A histidine sits midway along a strand of translation initiation factor 5A from a Candidatus Helarchaeota archaeon, where both a helix and a strand of a 92-residue minibinder meet it. All structures and binding effects described here are computed predictions, not experimental findings.

Target: MSKKMVDAGTLKVNRYLLVGDEPCKILSLDHSKSGKHGHAKIRLTVVGLFDGSKRSVVFPANNKVDVPIIEKKTAMVSAIMGDTLSVMDMEDYNTFEINMPEDEKLKSKIQEGIQIEYWVIMDRIKVERVKSK

Starting binder: GLAEIARRAREGIKDVDSVYDVAKNVMDDALEEQDDPDAEYSIKISEDEYVVPVKLILKTKKGEVVYEAELSKKKIVKDFIELVEKFLRKLQ

Computed backbone of the complex, before any changes:
């Protein structure tokens, strides 16, 4: 499995959780407890890594939530074929095809022979940034 | 008591990332020391370009703010313990 369960109370800003099927980055949190014998709650504002949608969710702090296991990897761009990139992972040298990122800042920097940092999240790939050669 | 809470908070703060974990422990202990059994606290954290504000708020059952403090990024490591000590003293 490419995720793990944690207590919601252990979540932190700039970390990640799954909301439904969407991996989300935590932008803010509000940790509160009402009464000496009450249970803590955590309210999160998050943004989806793939859909870009902002959401607000609330959990009891002791509730289990899913956190994605993110693999951060480097690949070289071997070929550009329209909206498809052929890449080679720099650690295991496997080649595969991925979609050109839609982010115009990333797209404008991508050319054959450069390296990219990509993330594997829940069996999906996100191109995170362009690296120097 | 409160002096021990402050001491453990000082020992737990190593960097900015540890402030939230320490604040949770401090506020839990501060809530246990309150006379009002229905008092509540909240800890609010957000990221922005230049500031990582941590807000500590302690309220009575009626919603009256007993104490409110804010930590900014440039003070978060240096001054957190001092602010916590002031906060805890006000609870006495």
């Amino acid at each position: 499995m490419s995720k793990k369960m944690v207590d919601a109370g252990t979540l932190k800003v700039n970390r990640y959780l799954l909301v439904g099927d969407e991996p989300c980055k935590i932008l803010s949190l509000d940790h509160s407890k009402s009464g000496k014998h009450g249970h803590a709650k955590i309210r999160l504002t998050v943004v989806g890594l793939f859909d870009g949608s902002k959401r607000s969710v609330v959990f009891p702090a002791n509730n289990k939530v899913d956190v994605p296991i993110i693999e951060k990897k480097t690949a070289m761009v071997s070929a550009i074929m329209g909206d498809t990139l052929s890449v080679m992972d720099m650690e295991d040298y496997n080649t595969f095809e991925i979609n050109m990122p839609e982010d115009e800042k990333l797209k404008s920097k991508i050319q054959e022979g450069i390296q990219i940092e990509y993330w594997v999240i829940m069996d999906r790939i996100k191109v995170e940034r362009v690296k120097s050669k | 008591g409160l002096a021990e809470i402050a001491r453990r908070a000082r020992e737990g703060i190593k960097d900015v990332d540890s402030v939230y974990d320490v604040a949770k422990n401090v506020m839990d202990d501060a809530l246990e020391e309150q006379d009002d059994p229905d008092a509540e606290y909240s800890i609010k954290i957000s990221e922005d370009e230049y500031v990582v504000p941590v807000k500590l708020i302690l309220k009575t059952k009626k919603g009256e703010v007993v104490y409110e403090a804010e930590l900014s990024k440039k003070k978060i490591v240096k001054d957190f313990i001092e602010l916590v000590e002031k906060f805890l003293r006000k609870l006495q």

That histidine is the target's H31. The binder's first strand and flanking loops pair with the target through backbone hydrogen bonds, from target L27 to K36. The binder's second helix lays Y20 and K24 against H31, while its D21 and D28 form salt bridges with target K12 and K33. Edit positions refer to the binder, and each variant is compared with the template, the best design so far.

The first variant changes Y to G at position 20 and D to Y at position 35, which is predicted to impair binding severely. In the template, binder Y20 rests against target K12, L29 and H31, while loop residue D35 only grazes target K36. The variant cannot be placed reliably. Glycine may both remove packing and loosen the helix.

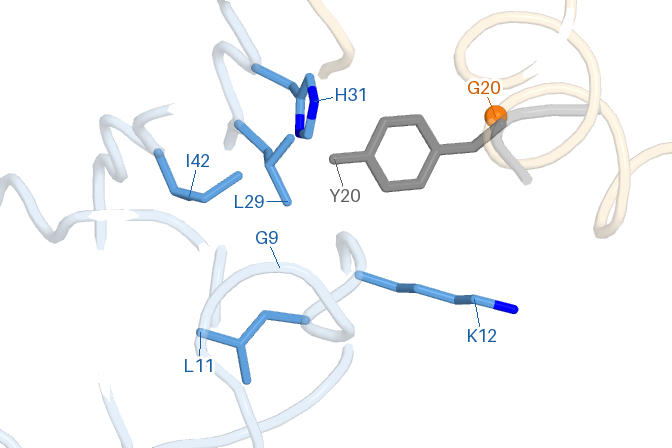
Y to G at position 20, with the old side chain gray, the new residue orange, and target residues including K12, L29 and H31 blue. The close-ups each come from a single predicted structure, whose polar contacts are dashed; the text follows the consensus of the predictions, so the two can differ.

After D to K at position 17 and L to R at position 31, predicted binding deteriorates sharply. Binder D17 lies near target K12, and binder L31 contacts target K33, G35 and K36. No dependable complex emerges, but both edits put positive charge near lysines, so repulsion is plausible.

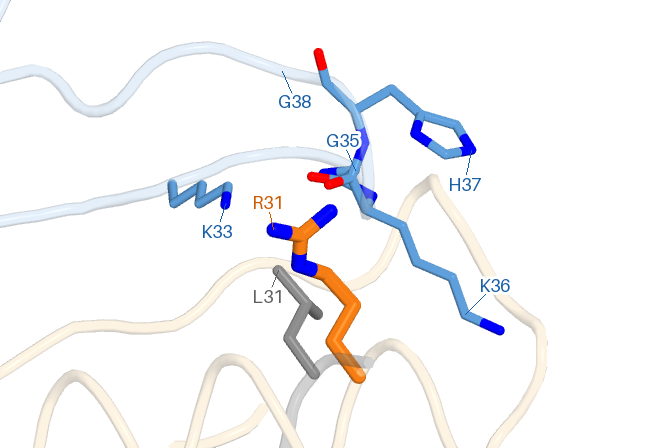
L to R at position 31, overlaid on the template's pose beside target K33, G35 and K36.

The variant with K to D at position 24, E to G at position 32, D to L at position 35 and Y to F at position 41 loses predicted affinity. In the template, K24 hydrogen-bonds to the backbone of target G9, and Y41 to target H31. Aspartate lacks lysine's donor group and phenylalanine lacks tyrosine's hydroxyl, although the variant's uncertain placement leaves the cause open.

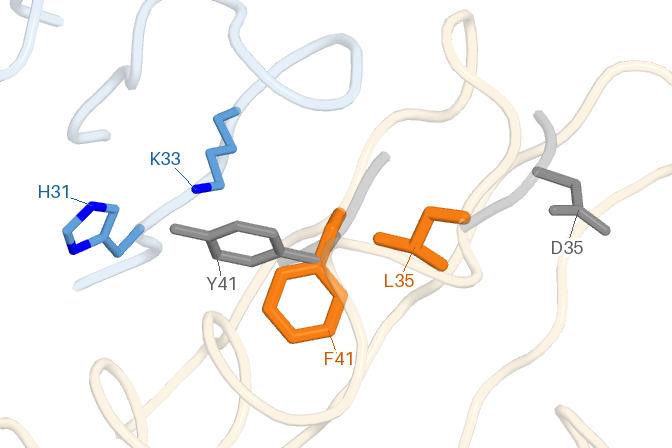
Y to F at position 41 and D to L at position 35, with target H31 and K33.

Changing I to L at position 43 and K to R at position 44 greatly weakens modelled binding. Binder I43 pairs its backbone with target H31, and binder K44 leans on target D30. The new contacts are unresolved. Leucine favors strands less than the beta-branched isoleucine, which may matter even in so conservative a pair of edits.

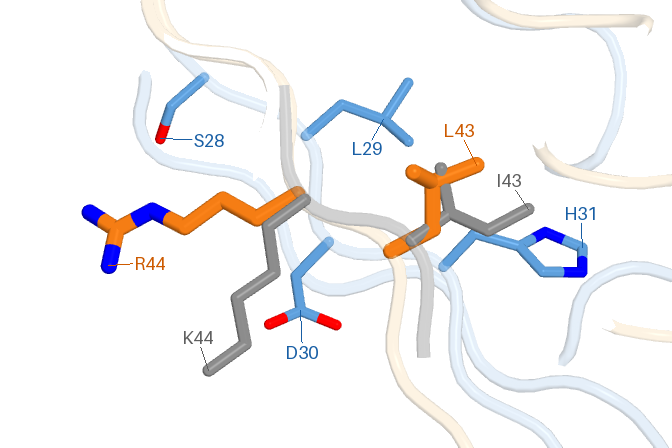
I to L at position 43 and K to R at position 44, with target S28 through H31.

Next to the template, a variant with E to D at position 32, E to T at position 40, Y to L at position 41 and S to I at position 42 is predicted to bind far worse. The original strand residues cover target H31 through S34, and the variant finds no convincing position. Losing the ring that spans target H31 and K33 is one possible cause.

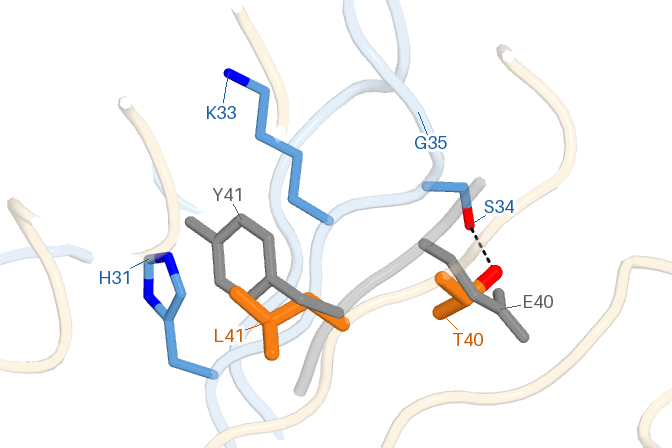
Y to L at position 41 and E to T at position 40, with target H31, K33 and S34.

Combining E to R at position 32 with E to M at position 47 raises predicted affinity. Position 32 only brushes target K36, before and after. Binder M47 gives up glutamate's hydrogen bond to target N14, but keeps the backbone bond to L27 and extends its packing from target V13 and N14 to K25 and L27. A flexible nonpolar chain probably suits this partly hydrophobic patch. Both edits enter the template.

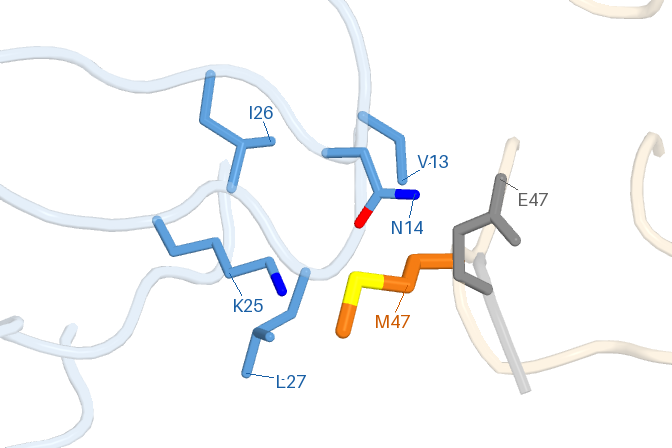
E to M at position 47, with target V13, N14, K25 and L27.

Swapped into this template, D to E at position 17 and Y to W at position 20 strongly impair predicted binding. Binder E17 keeps the salt bridge to target R15 but no longer lies against K12. Tryptophan still covers target L29 and H31, without tyrosine's hydrogen bond. Farther off, binder M47 leaves target L27 and binder S46 meets target S28, suggesting a shifted fit.

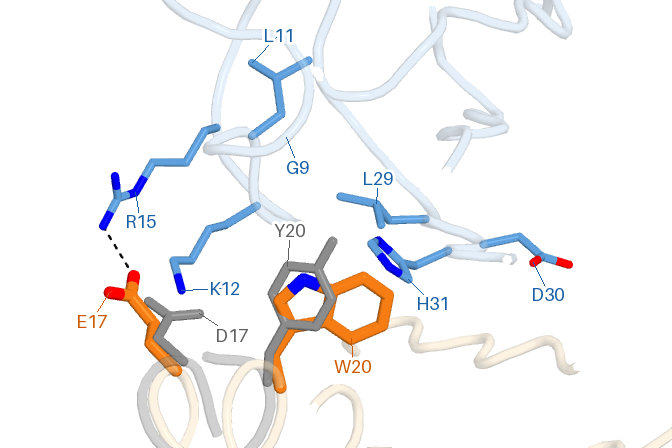
Y to W at position 20 and D to E at position 17, with target K12, R15, L29 and H31.

With A to V at position 39 and S to P at position 42, computed binding deteriorates badly. The template's A39 bonds to target G35 through the backbone, and its S42 hydrogen-bonds to target D30. The variant's arrangement is uncertain, but proline lacks both a hydroxyl and an amide hydrogen and probably disrupts the strand.

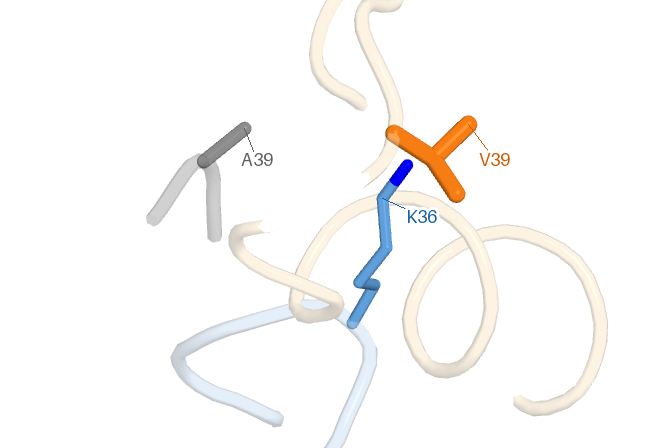
A to V at position 39, overlaid on the template's pose beside target K36.

The variant with E to S at position 40 and I to S at position 45 gains a great deal of predicted affinity. Binder S40 still touches target S34, while S45 keeps the backbone bond to target L29 and sheds isoleucine's contact with V13. Binder D17 trades packing on target K12 for a backbone hydrogen bond, binder S46 reaches target S28, and binder L31 leaves target G35. These modest shifts do not readily explain so large a gain. Both serines are carried forward.

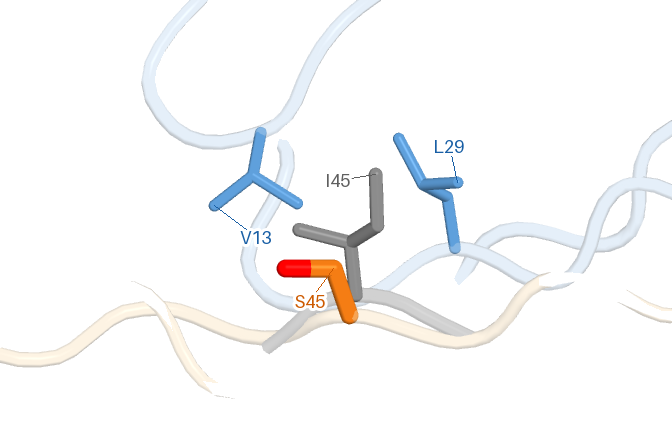
I to S at position 45, with target V13 and L29.

The effect of D to L at position 17 and I to V at position 43 is to weaken predicted binding greatly. Leucine loses aspartate's salt bridge to target R15 and its bond to K12, whereas valine preserves the backbone pairing with target H31. The lost polar contacts are the visible suspect, though valine may contribute.

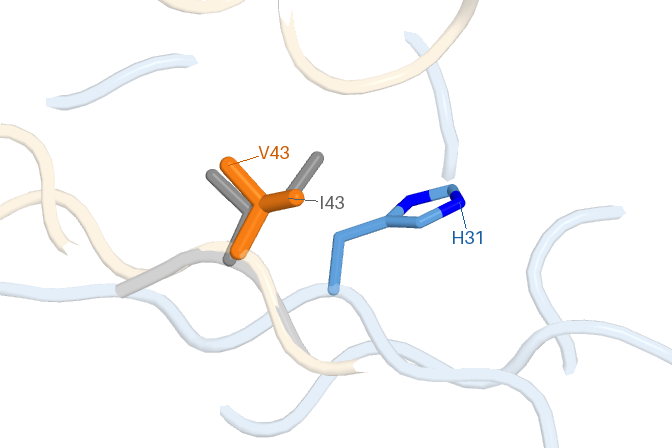
I to V at position 43, with target H31.

A variant carrying Y to W at position 41 and I to N at position 43 is expected to bind far worse than the template. These positions normally pair with the backbone of target K33 and H31, and no trustworthy complex results. A bulkier ring and a poor strand former could each disturb that pairing.

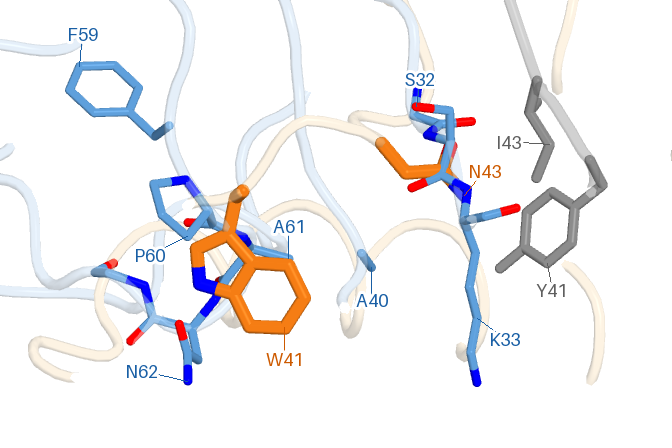
Y to W at position 41 and I to N at position 43, overlaid on the template's pose with target residues including H31, K33 and F59.

Against the same baseline, D to Y at position 28 and S to Y at position 40 lower computed affinity. Binder Y28 packs against target K33, which aspartate hardly reaches in this template, and Y40 retains contact with target S34. However, binder Y20 loses target L29 and binder L31 loses target K36. The added bulk may displace existing packing.

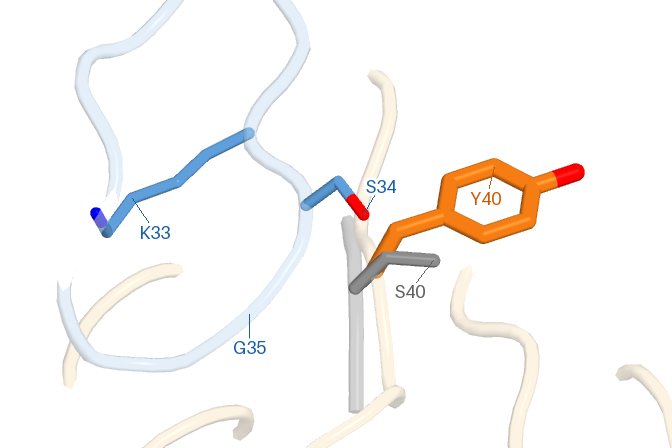
S to Y at position 40, with target K33, S34 and G35.

Introducing D to S at position 35 and I to Y at position 43 severely impairs modelled binding. Binder D35 makes only glancing contact with target K36, while I43 sits centrally, opposite target H31. The variant has no well-defined placement, so crowding by the ring remains a conjecture.

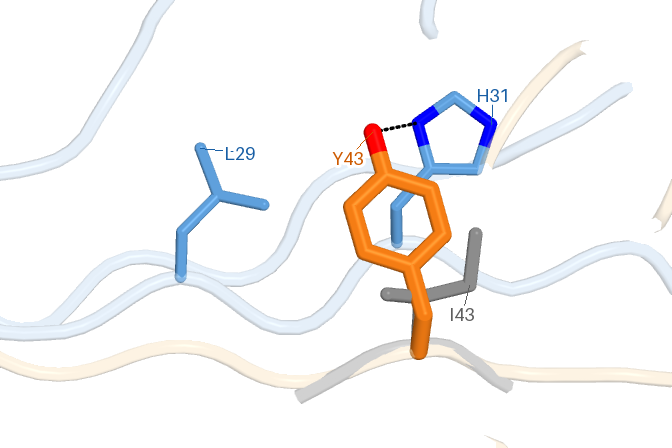
I to Y at position 43, with target L29 and H31.

Following Y to F at position 20 and A to P at position 39, predicted binding falls steeply. The new contacts cannot be assigned. Phenylalanine could in principle cover target L29 and H31 as tyrosine does, so suspicion leans toward proline, which constrains the backbone where alanine bonds to target G35.

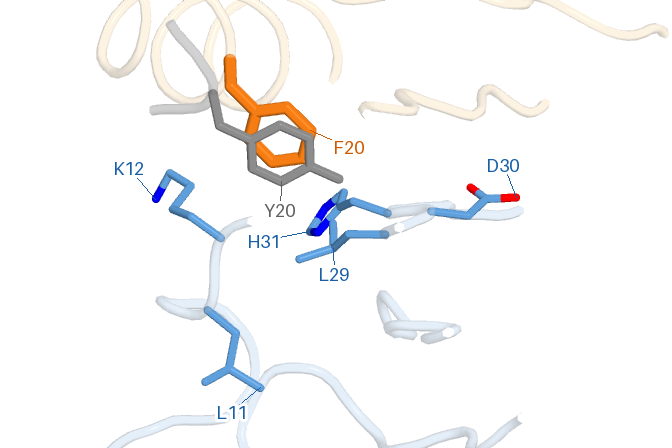
Y to F at position 20, with target K12, L29 and H31.

The variant with K to S at position 24 and Y to Q at position 41 suffers a large loss of predicted affinity. Both original side chains press against target H31. Their replacements probably cover the histidine less well, although the modelled complex is too uncertain to show it.

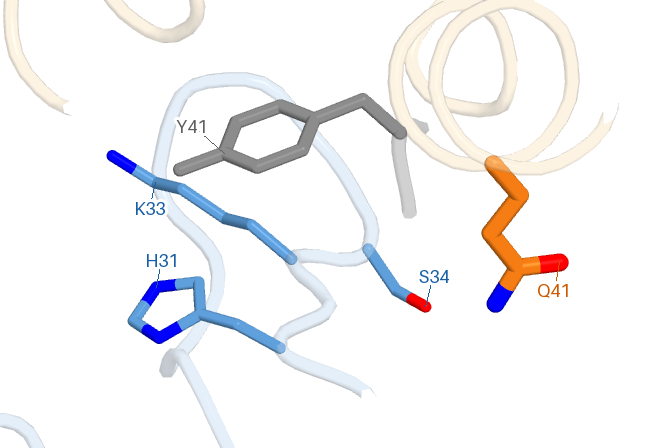
Y to Q at position 41, overlaid on the template's pose beside target H31, K33 and S34.

Together, A to G at position 39 and I to V at position 43 greatly weaken computed binding. Their backbone bonds to target G35 and H31 survive. Despite some new packing elsewhere, binder K44 loses its salt bridge to target D30, and binder D17 and Q34 lose hydrogen bonds to target K12 and K36. Valine has now appeared in two much weaker variants, which implicates it without isolating it.

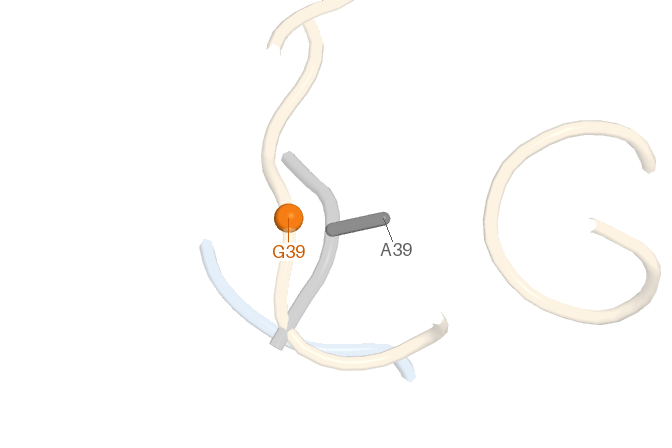
A to G at position 39, with no target residue near enough to draw.

Compared with the template, a variant with Y to L at position 20, R to E at position 32, G to R at position 63 and D to E at position 79 is predicted to bind better. Leucine keeps tyrosine's contact with target L29 and gives up H31. The restored E32 makes a backbone hydrogen bond with target K36, which arginine only skims, and its charge may suit the nearby lysines. Positions 63 and 79 make no lasting target contact. All four edits are kept, and none can be credited alone.

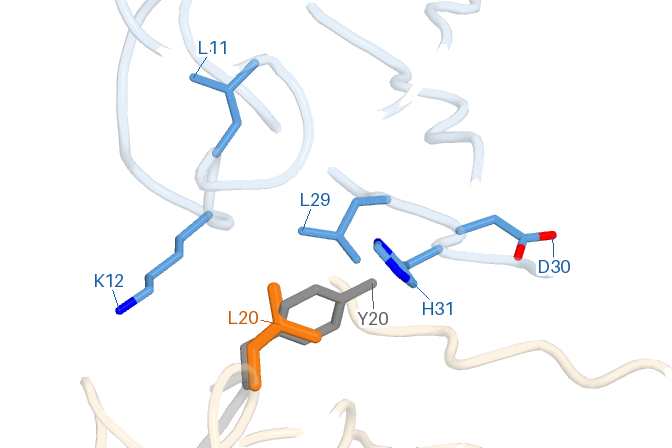
Y to L at position 20, with target K12, L29 and H31.

This variant is the best overall, with far better predicted binding than the starting binder.

Final binder: GLAEIARRAREGIKDVDSVLDVAKNVMDDALEEQDDPDASYSIKSSMDEYVVPVKLILKTKKREVVYEAELSKKKIVKEFIELVEKFLRKLQ

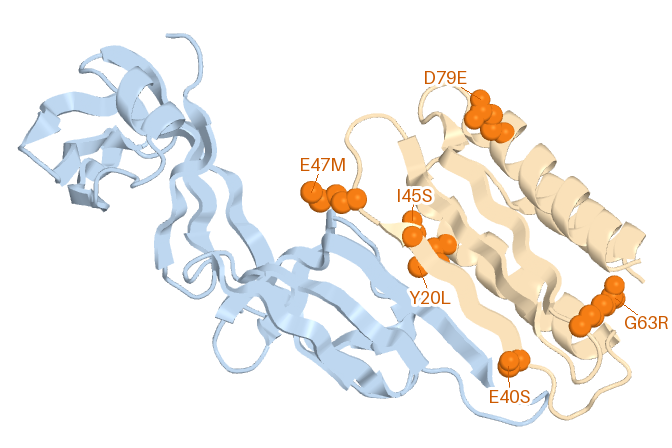
The final complex, with the target pale blue, the binder pale orange, and side chains that differ from the start as orange spheres.

The predictions favor a binder whose backbone pairs with the target from L27 to K36. Because the edits come in groups, side-chain preferences remain inferences. Along that stretch, the favored binder has alanine at 39, tyrosine at 41 over target H31 and K33, isoleucine at 43, and serine at 42 and lysine at 44 facing target D30. Small serines suit 40 and 45, and methionine at 47 reaches the patch around target V13 and L27.

On the binder's helix, the predictions favor acidic residues at 17, 21 and 32, near target R15, K12 and K36. Leucine at 20 meets target L29, lysine at 24 meets target G9 and H31, and leucine at 31 lies along target K33 and K36. The results argue against proline in the paired segment, replacing binder Y41 or I43, glycine or tryptophan at 20, bulky rings at 28 and 40, and added positive charge at 17 and 31.